Target, a Fido domain-containing protein from the FCB group: MNRLEKLEISNVIGDFRAALETLDRYDHQQLEFPKTGVDYSETNGPITYELAMEAISVLKEKFRDSGIFGVEKDASFKSSLGQIYQTFDGKELYPTVQMKAATLLYLLVKNHSFVDGNKRIAAFIFLWYMSRNDILYRVDGSKIVSDGALVALTLLIAESKPEERETMTKLVVNLIL

Starting binder: MSKEEKKEMYIMQIIRVIEKLERIEALLLEAAERSPGDKKYARLIGPFYMVVAKDAMEEIEKILKKMLQ

Co-folded model of the target and the binder:
Amino acid sequence: MNRLEKLEISNVIGDFRAALETLDRYDHQQLEFPKTGVDYSETNGPITYELAMEAISVLKEKFRDSGIFGVEKDASFKSSLGQIYQTFDGKELYPTVQMKAATLLYLLVKNHSFVDGNKRIAAFIFLWYMSRNDILYRVDGSKIVSDGALVALTLLIAESKPEERETMTKLVVNLIL
Amino acid sequence: MSKEEKKEMYIMQIIRVIEKLERIEALLLEAAERSPGDKKYARLIGPFYMVVAKDAMEEIEKILKKMLQ
Repeated sequence: MNRLEKLEISNVIGDFRAALETLDRYDHQQLEFPKTGVDYSETNGPITYELAMEAISVLKEKFRDSGIFGVEKDASFKSSLGQIYQTFDGKELYPTVQMKAATLLYLLVKNHSFVDGNKRIAAFIFLWYMSRNDILYRVDGSKIVSDGALVALTLLIAESKPEERETMTKLVVNLIL
Repeated sequence: MSKEEKKEMYIMQIIRVIEKLERIEALLLEAAERSPGDKKYARLIGPFYMVVAKDAMEEIEKILKKMLQ
């Protein structure tokens, strides 16, 4: 390869550097959770099962739903709420409010904890958790996530396979920053 | 804050919106690669991206309006 051919290749690499770096990060799965714009401290303390069930009862009343709305099938709802506070070696698995919110949405969509209303309850608990922690609205008062984005995200999570859990939670975190 | 500092702040906000959209796109490409043949899941990726892209464009329009005041 002569010097002119090497220079041409170098120019092509330079002109497309951002695209080539993006493909490299994709191939090596170096797309990580964001480190900036996150919150490590909950504004109003932990979300508890009792608080969450009270919130669901308000939701039920507002939508005038049937008596089976929000009736639990098993203990998985309480387990999901506890899971976002899980630690290993004294360190939280989900150290940011954004990671906790994302994990909560994922678990509630996937676990089908209720007889009826699972997707709606999952989306509501997600929004309520963010509201309690002052991350639901931007500084200008606009919603951090649109209604359309929330619906599309919830459906995408519902249809995802278990091996997509990390990708789904990363999507949620990036969406709500 | 100076006029130039405010302008730089708005430009940085636009860059963050674009970077967020790029990260979401990269994650959706990864999801599409991992689910060949899952047509129900794959059919949801495009509509999701389109909603997020529309929202990003609306956010950028708001920032530009503020910057040009």

All structures and binding effects here are model predictions, and experiments might show something different.

## Candidate 1: V52W

V52W makes a far poorer predicted binder. In the starting design, V52 on the binder's second helix rests against target L175. With tryptophan the complex cannot be placed reliably, which suggests the indole is too bulky for this spot.

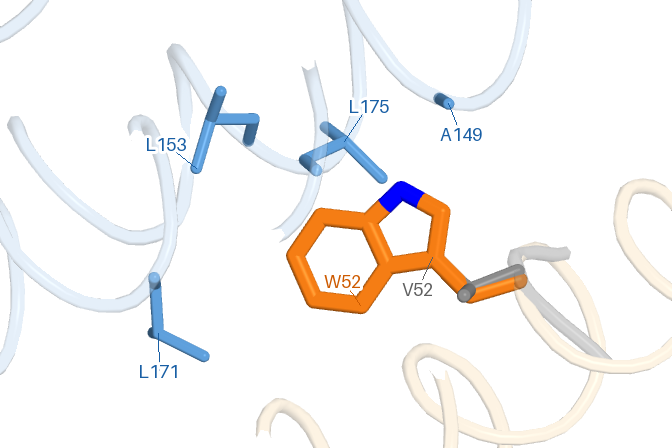
V52W near target L153, L171 and L175, with the old side chain gray, the new one orange and target residues blue. Here and below, any dashes link polar atoms that lie close in one sampled model; the description keeps to bonds found in a majority of the models.

## Candidate 2: F48W

With F48W, predicted affinity is much lower. F48, on helix 2, sits among target A152, L153, L156 and L171, and the mutant has no dependable binding mode. This hydrophobic patch probably fits a phenyl ring too closely to accept a larger one.

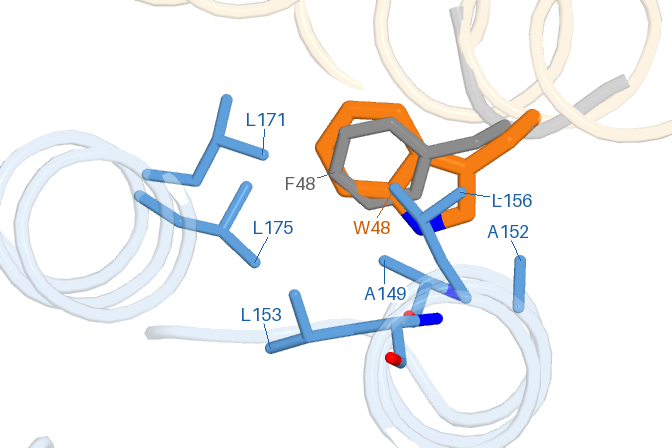
F48W among target A152, L153, L156 and L171.

## Candidate 3: Y41K, D55Y, K62L

Together, Y41K, D55Y and K62L sharply reduce predicted binding. All lie on helix 2: Y41 covers target L156, E159, S160 and M168, D55 hydrogen-bonds to target S146, and K62 only grazes target S142. The new arrangement is uncertain. Losing the ring at 41 or the carboxylate at 55 could each be costly.

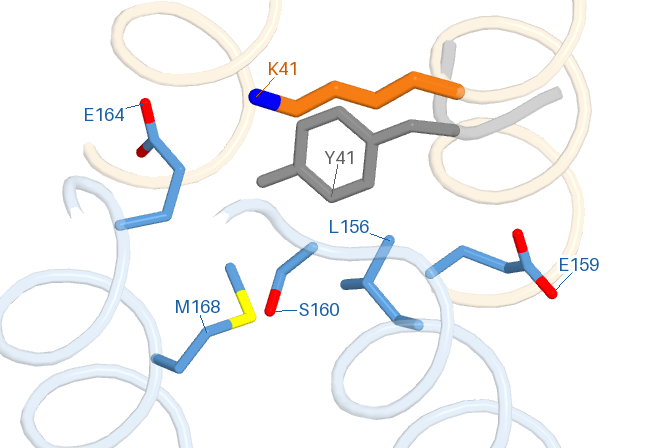
Y41K beside target L156, E159, S160 and M168.

## Candidate 4: E30Y, E33Y, F48Y

The predicted effect of E30Y, E33Y and F48Y is strongly negative. On helix 1, E30 merely brushes target T167 and E33 has no lasting partner. No trustworthy complex emerges. A hydroxyl entering the nonpolar patch around binder residue 48 is a plausible cause, though the other mutations may contribute.

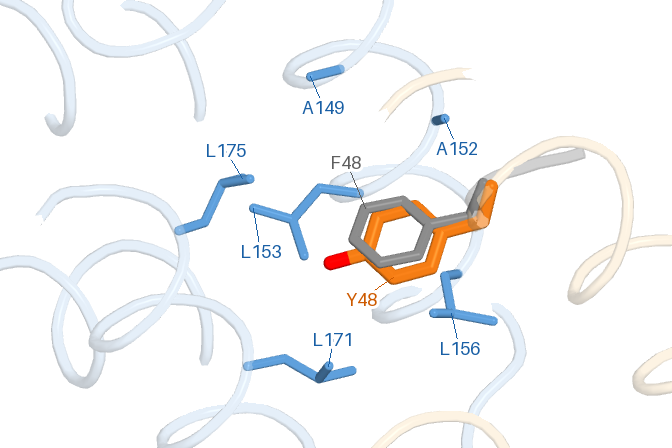
F48Y among target A152, L153, L156 and L171.

## Candidate 5: L27F

L27F is a poorer predicted binder. The helix 1 leucine lies against target T167, K170 and L171, while the phenylalanine version finds no clear placement. Both residues are hydrophobic, so shape is the likelier problem.

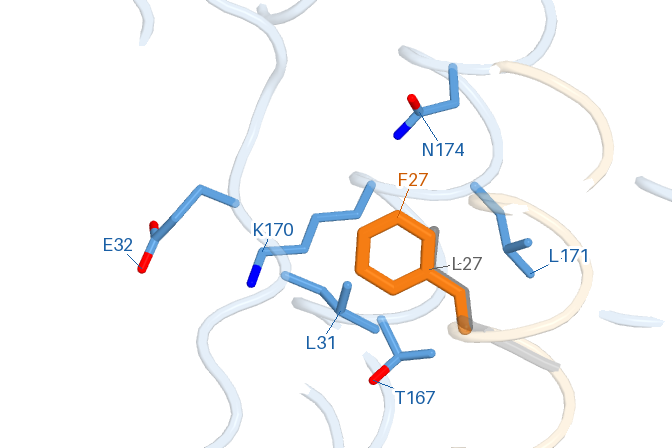
L27F next to target T167, K170 and L171.

## Candidate 6: L28W, D38N, Y41I

Predicted affinity is far lower with L28W, D38N and Y41I. In the incumbent, L28 on helix 1 touches target L171, the loop residue D38 meets target K161, and Y41 spans the surface around target L156 and M168. The mutant's docking is unreliable. Added bulk at 28, lost charge at 38 and a missing ring at 41 are all possible causes.

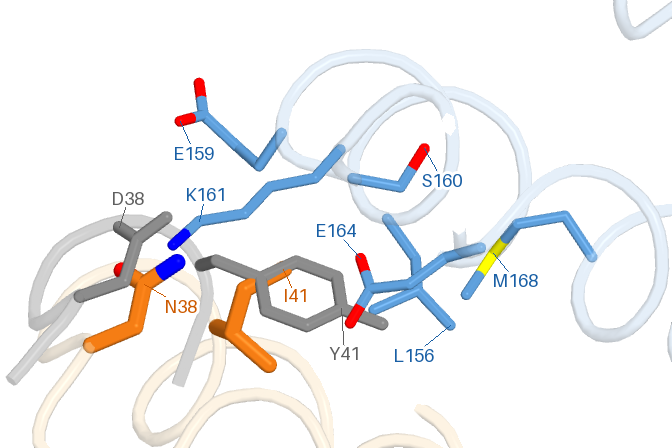
Y41I and D38N near target L156, E159, K161 and M168.

## Candidate 7: L28K

L28K alone greatly reduces predicted binding. The leucine's contact with target L171 is nonpolar, and lysine leaves the complex poorly defined. The likely penalty is bringing a charge into a hydrophobic region.

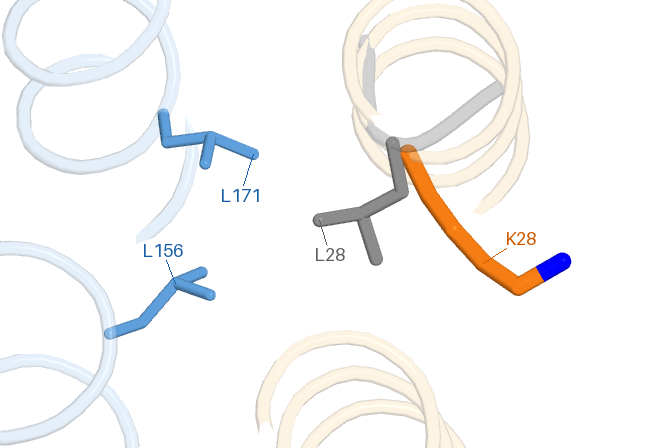
L28K beside target L156 and L171.

## Candidate 8: D55Q

D55Q has a negative predicted effect. Aspartate hydrogen-bonds to target S146, whereas glutamine gives no settled binding geometry. An amide can also form hydrogen bonds, so aspartate's shorter reach or its charge seems to matter.

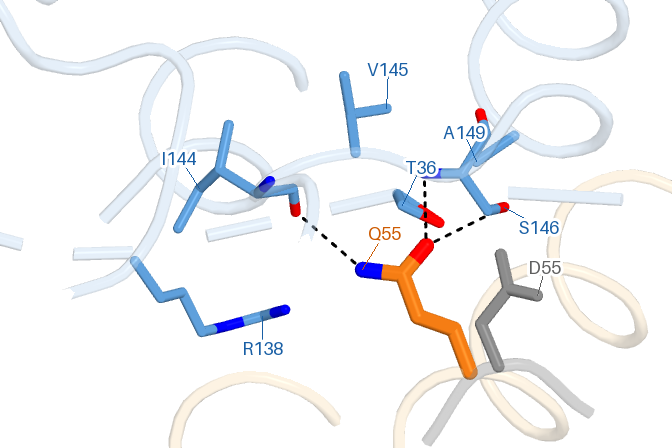
D55Q near target R138, S146 and A149.

## Candidate 9: R34K, F48N

R34K with F48N gives a much poorer predicted binder. R34, on helix 1, lies against target E164, and F48 fills the hydrophobic patch. The mutant cannot be positioned with confidence. Lysine keeps the charge at 34, so suspicion falls mainly on the small, polar asparagine, although it is not tested alone.

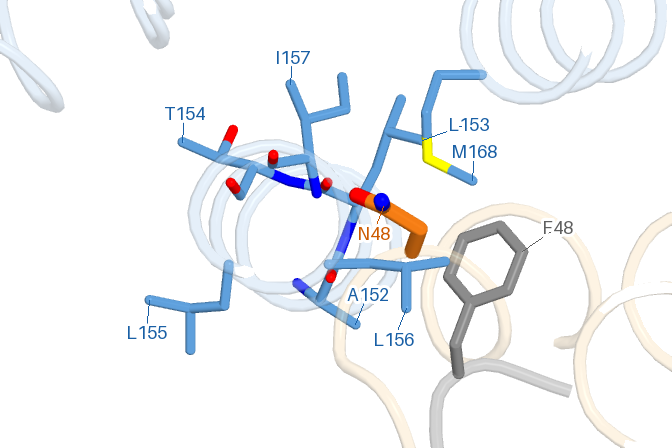
F48N near target A152, L153 and L156.

## Candidate 10: R23D, L44K, D55E

Predicted binding is heavily reduced by R23D, L44K and D55E. R23 on helix 1 hydrogen-bonds to target N174, L44 on helix 2 leans on target L155, L156 and E159, and D55 pairs with target S146. No convincing complex results. The charge reversal, the lysine facing leucines and the longer acid could each disturb a contact.

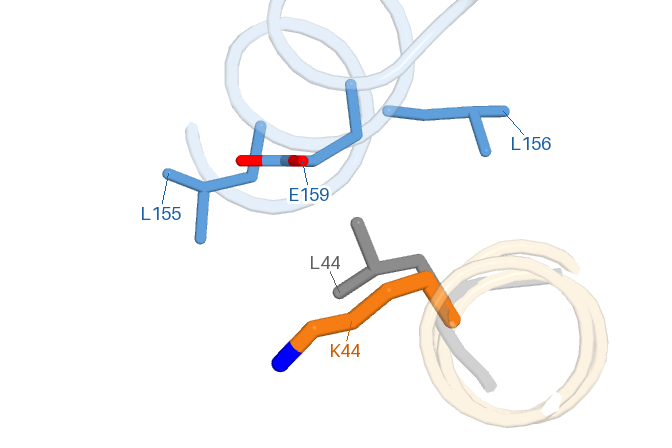
L44K facing target L155, L156 and E159.

## Candidate 11: L28Y, V51L, K66I

L28Y, V51L and K66I leave predicted affinity much lower. Before mutation, L28 contacts target L171, while on helix 2 V51 sits over target G148 and A149 and K66 forms a salt bridge with target D140. The new binding mode is doubtful. Isoleucine cannot keep that bridge, and the larger residues at 28 and 51 may crowd the target.

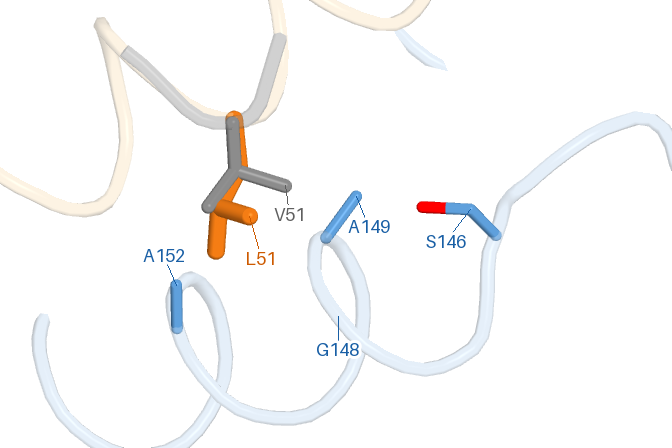
V51L over target G148, A149 and A152.

## Candidate 12: A42G

A42G improves predicted binding and becomes the incumbent. Neither residue at this helix 2 position holds a contact with the target, but neighbouring Y41 now also reaches target E164. Removing the methyl group may let the helix settle differently, though the contacts offer little explanation.

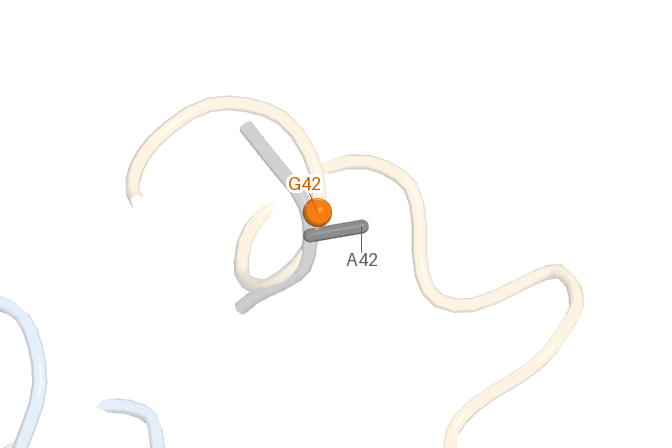
A42G, with no target residue close enough to be drawn.

## Candidate 13: Q13E, K62R

Q13E plus K62R yields a better predicted binder, and both are carried forward. Position 13, on helix 1, stays clear of the target. Residue 62, which skimmed target S142, now lies near the like-charged target R138. The binder shifts: its I24 gains target L171, its K20 loses a hydrogen bond to the backbone of target L175, and its L27 leaves target L31. These mixed changes do not clearly account for the gain.

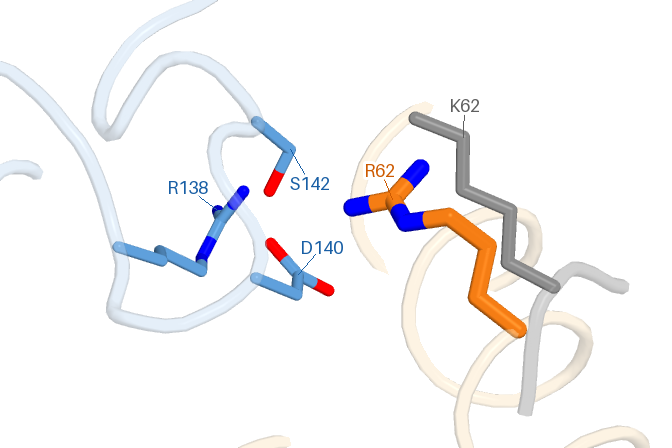
K62R near target R138, D140 and S142.

## Candidate 14: Y41F, A56F

Predicted affinity is higher with Y41F and A56F, making this the new incumbent. F41 gives up target E164 but keeps L156, E159, S160 and M168, so the hydroxyl appears dispensable. On helix 2, A56 had no steady partner, while F56 reaches target L175.

The binder moves again. Its A26 meets target L31, its R62 forms a salt bridge with target D140, and its K20 draws away from target N174 and the like-charged R138. Added hydrophobic contact and better charge pairing may both help, and neither mutation can be credited alone.

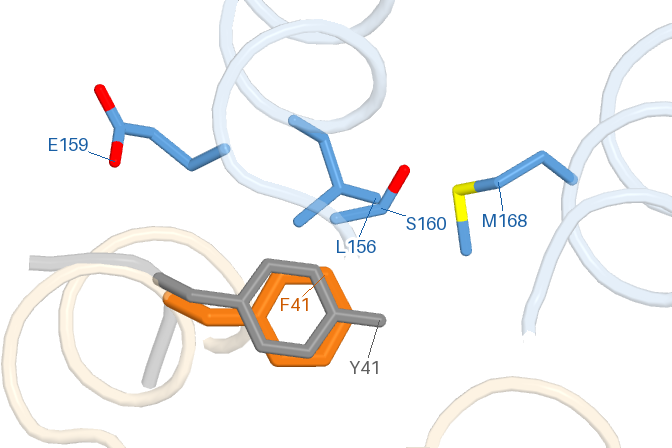
Y41F against target L156, E159, S160 and M168.

## Candidate 15: L29S, V51I, E59Y

The predicted effect of L29S, V51I and E59Y is positive, and all join the incumbent. Position 29, on helix 1, engages the target neither before nor after. I51 keeps target G148 and A149 and extends to target F33. On helix 2, Y59 trades the glutamate's salt bridge with target R138 for packing against both R138 and D140.

Elsewhere, binder R16 gains a hydrogen bond to the backbone of target L177, and R62 gains one to target S142. Binder A26 loses target L31, and K66 loses its bridge to target D140. Broader packing and new hydrogen bonds plausibly outweigh the losses.

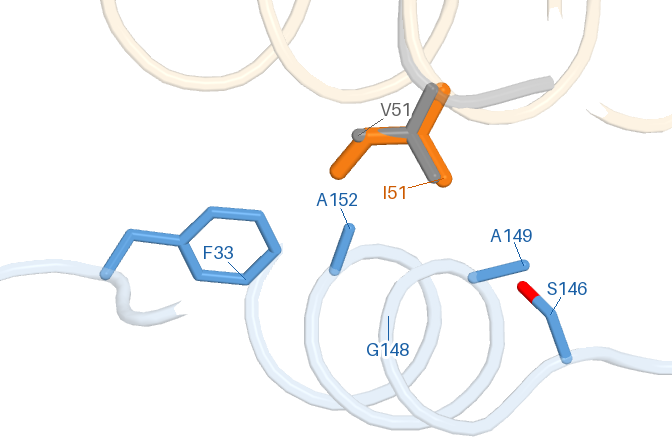
V51I beside target F33, G148 and A149.

## Candidate 16: K40R, F41P, F48Y

K40R, F41P and F48Y make a far poorer predicted binder, so the incumbent stays. On helix 2, K40 had a salt bridge with target E159. R40 pairs with target E164 instead, close to the like-charged K161. P41 loses the ring's contacts and may distort the helix, while Y48 keeps target A152, L153 and L156 but loses L171.

As the binder shifts, its R43 takes up the bridge to target E159 and its L44 slips off target L155. The ion pairs apparently cannot offset the lost hydrophobic packing.

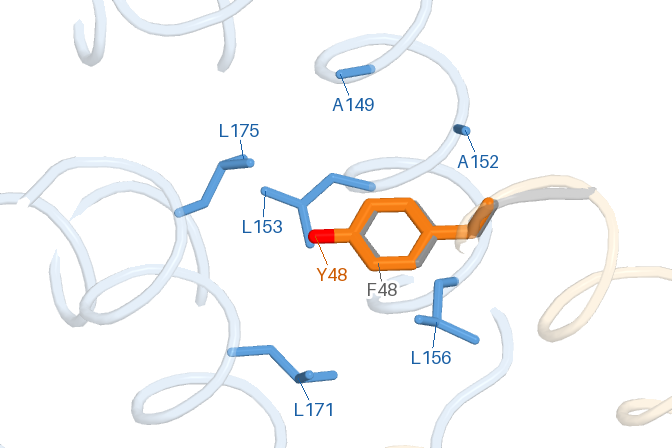
F48Y among target A152, L153, L156 and L171.

## The resulting design

Candidate 15 is the best overall, carrying Q13E, L29S, Y41F, A42G, V51I, A56F, E59Y and K62R. It is a far better predicted binder than the starting design, and its interface is modelled with confidence.

Final binder: MSKEEKKEMYIMEIIRVIEKLERIEALLSEAAERSPGDKKFGRLIGPFYMIVAKDFMEYIERILKKMLQ

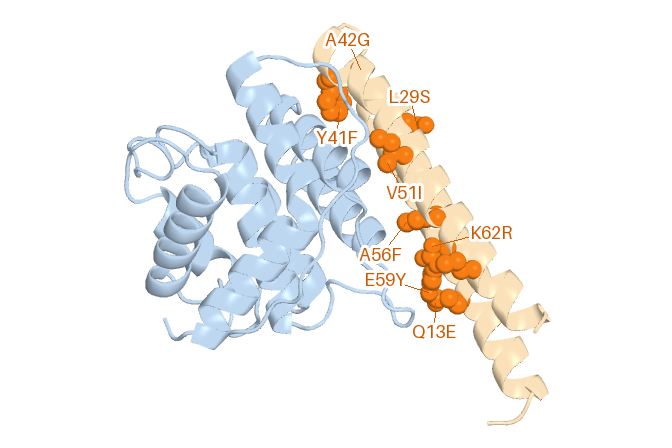
The final complex, with the target pale blue, the binder pale orange and side chains that differ from the start as orange spheres.

## What the target wants

The predictions favor a closely fitted hydrophobic face. Binder F48 sits among target A152, L153, L156 and L171, with L44 and an aromatic ring at 41 extending the cover toward target L155 and M168. Binder I24, L27 and L28 gather around target L171, and V52 and F56 meet target L175. I51 and Y59 broaden the packing, though they only appear together.

Polar side chains suit the rim. Binder R23 hydrogen-bonds to target N174, D55 to target S146, and R16 and K20 to the backbone of target L177. Binder R34, K40 and R62 pair with target E164, E159 and D140, respectively.

The clearest things to avoid, each reducing predicted binding on its own, are tryptophan at binder 48 or 52, phenylalanine at 27, lysine at 28 and glutamine at 55. Polar replacements at 48 and nonaromatic residues at 41 also fare poorly, but only ever alongside other mutations. The predictions favor preserving the core's size and nonpolar character while adding contacts around it.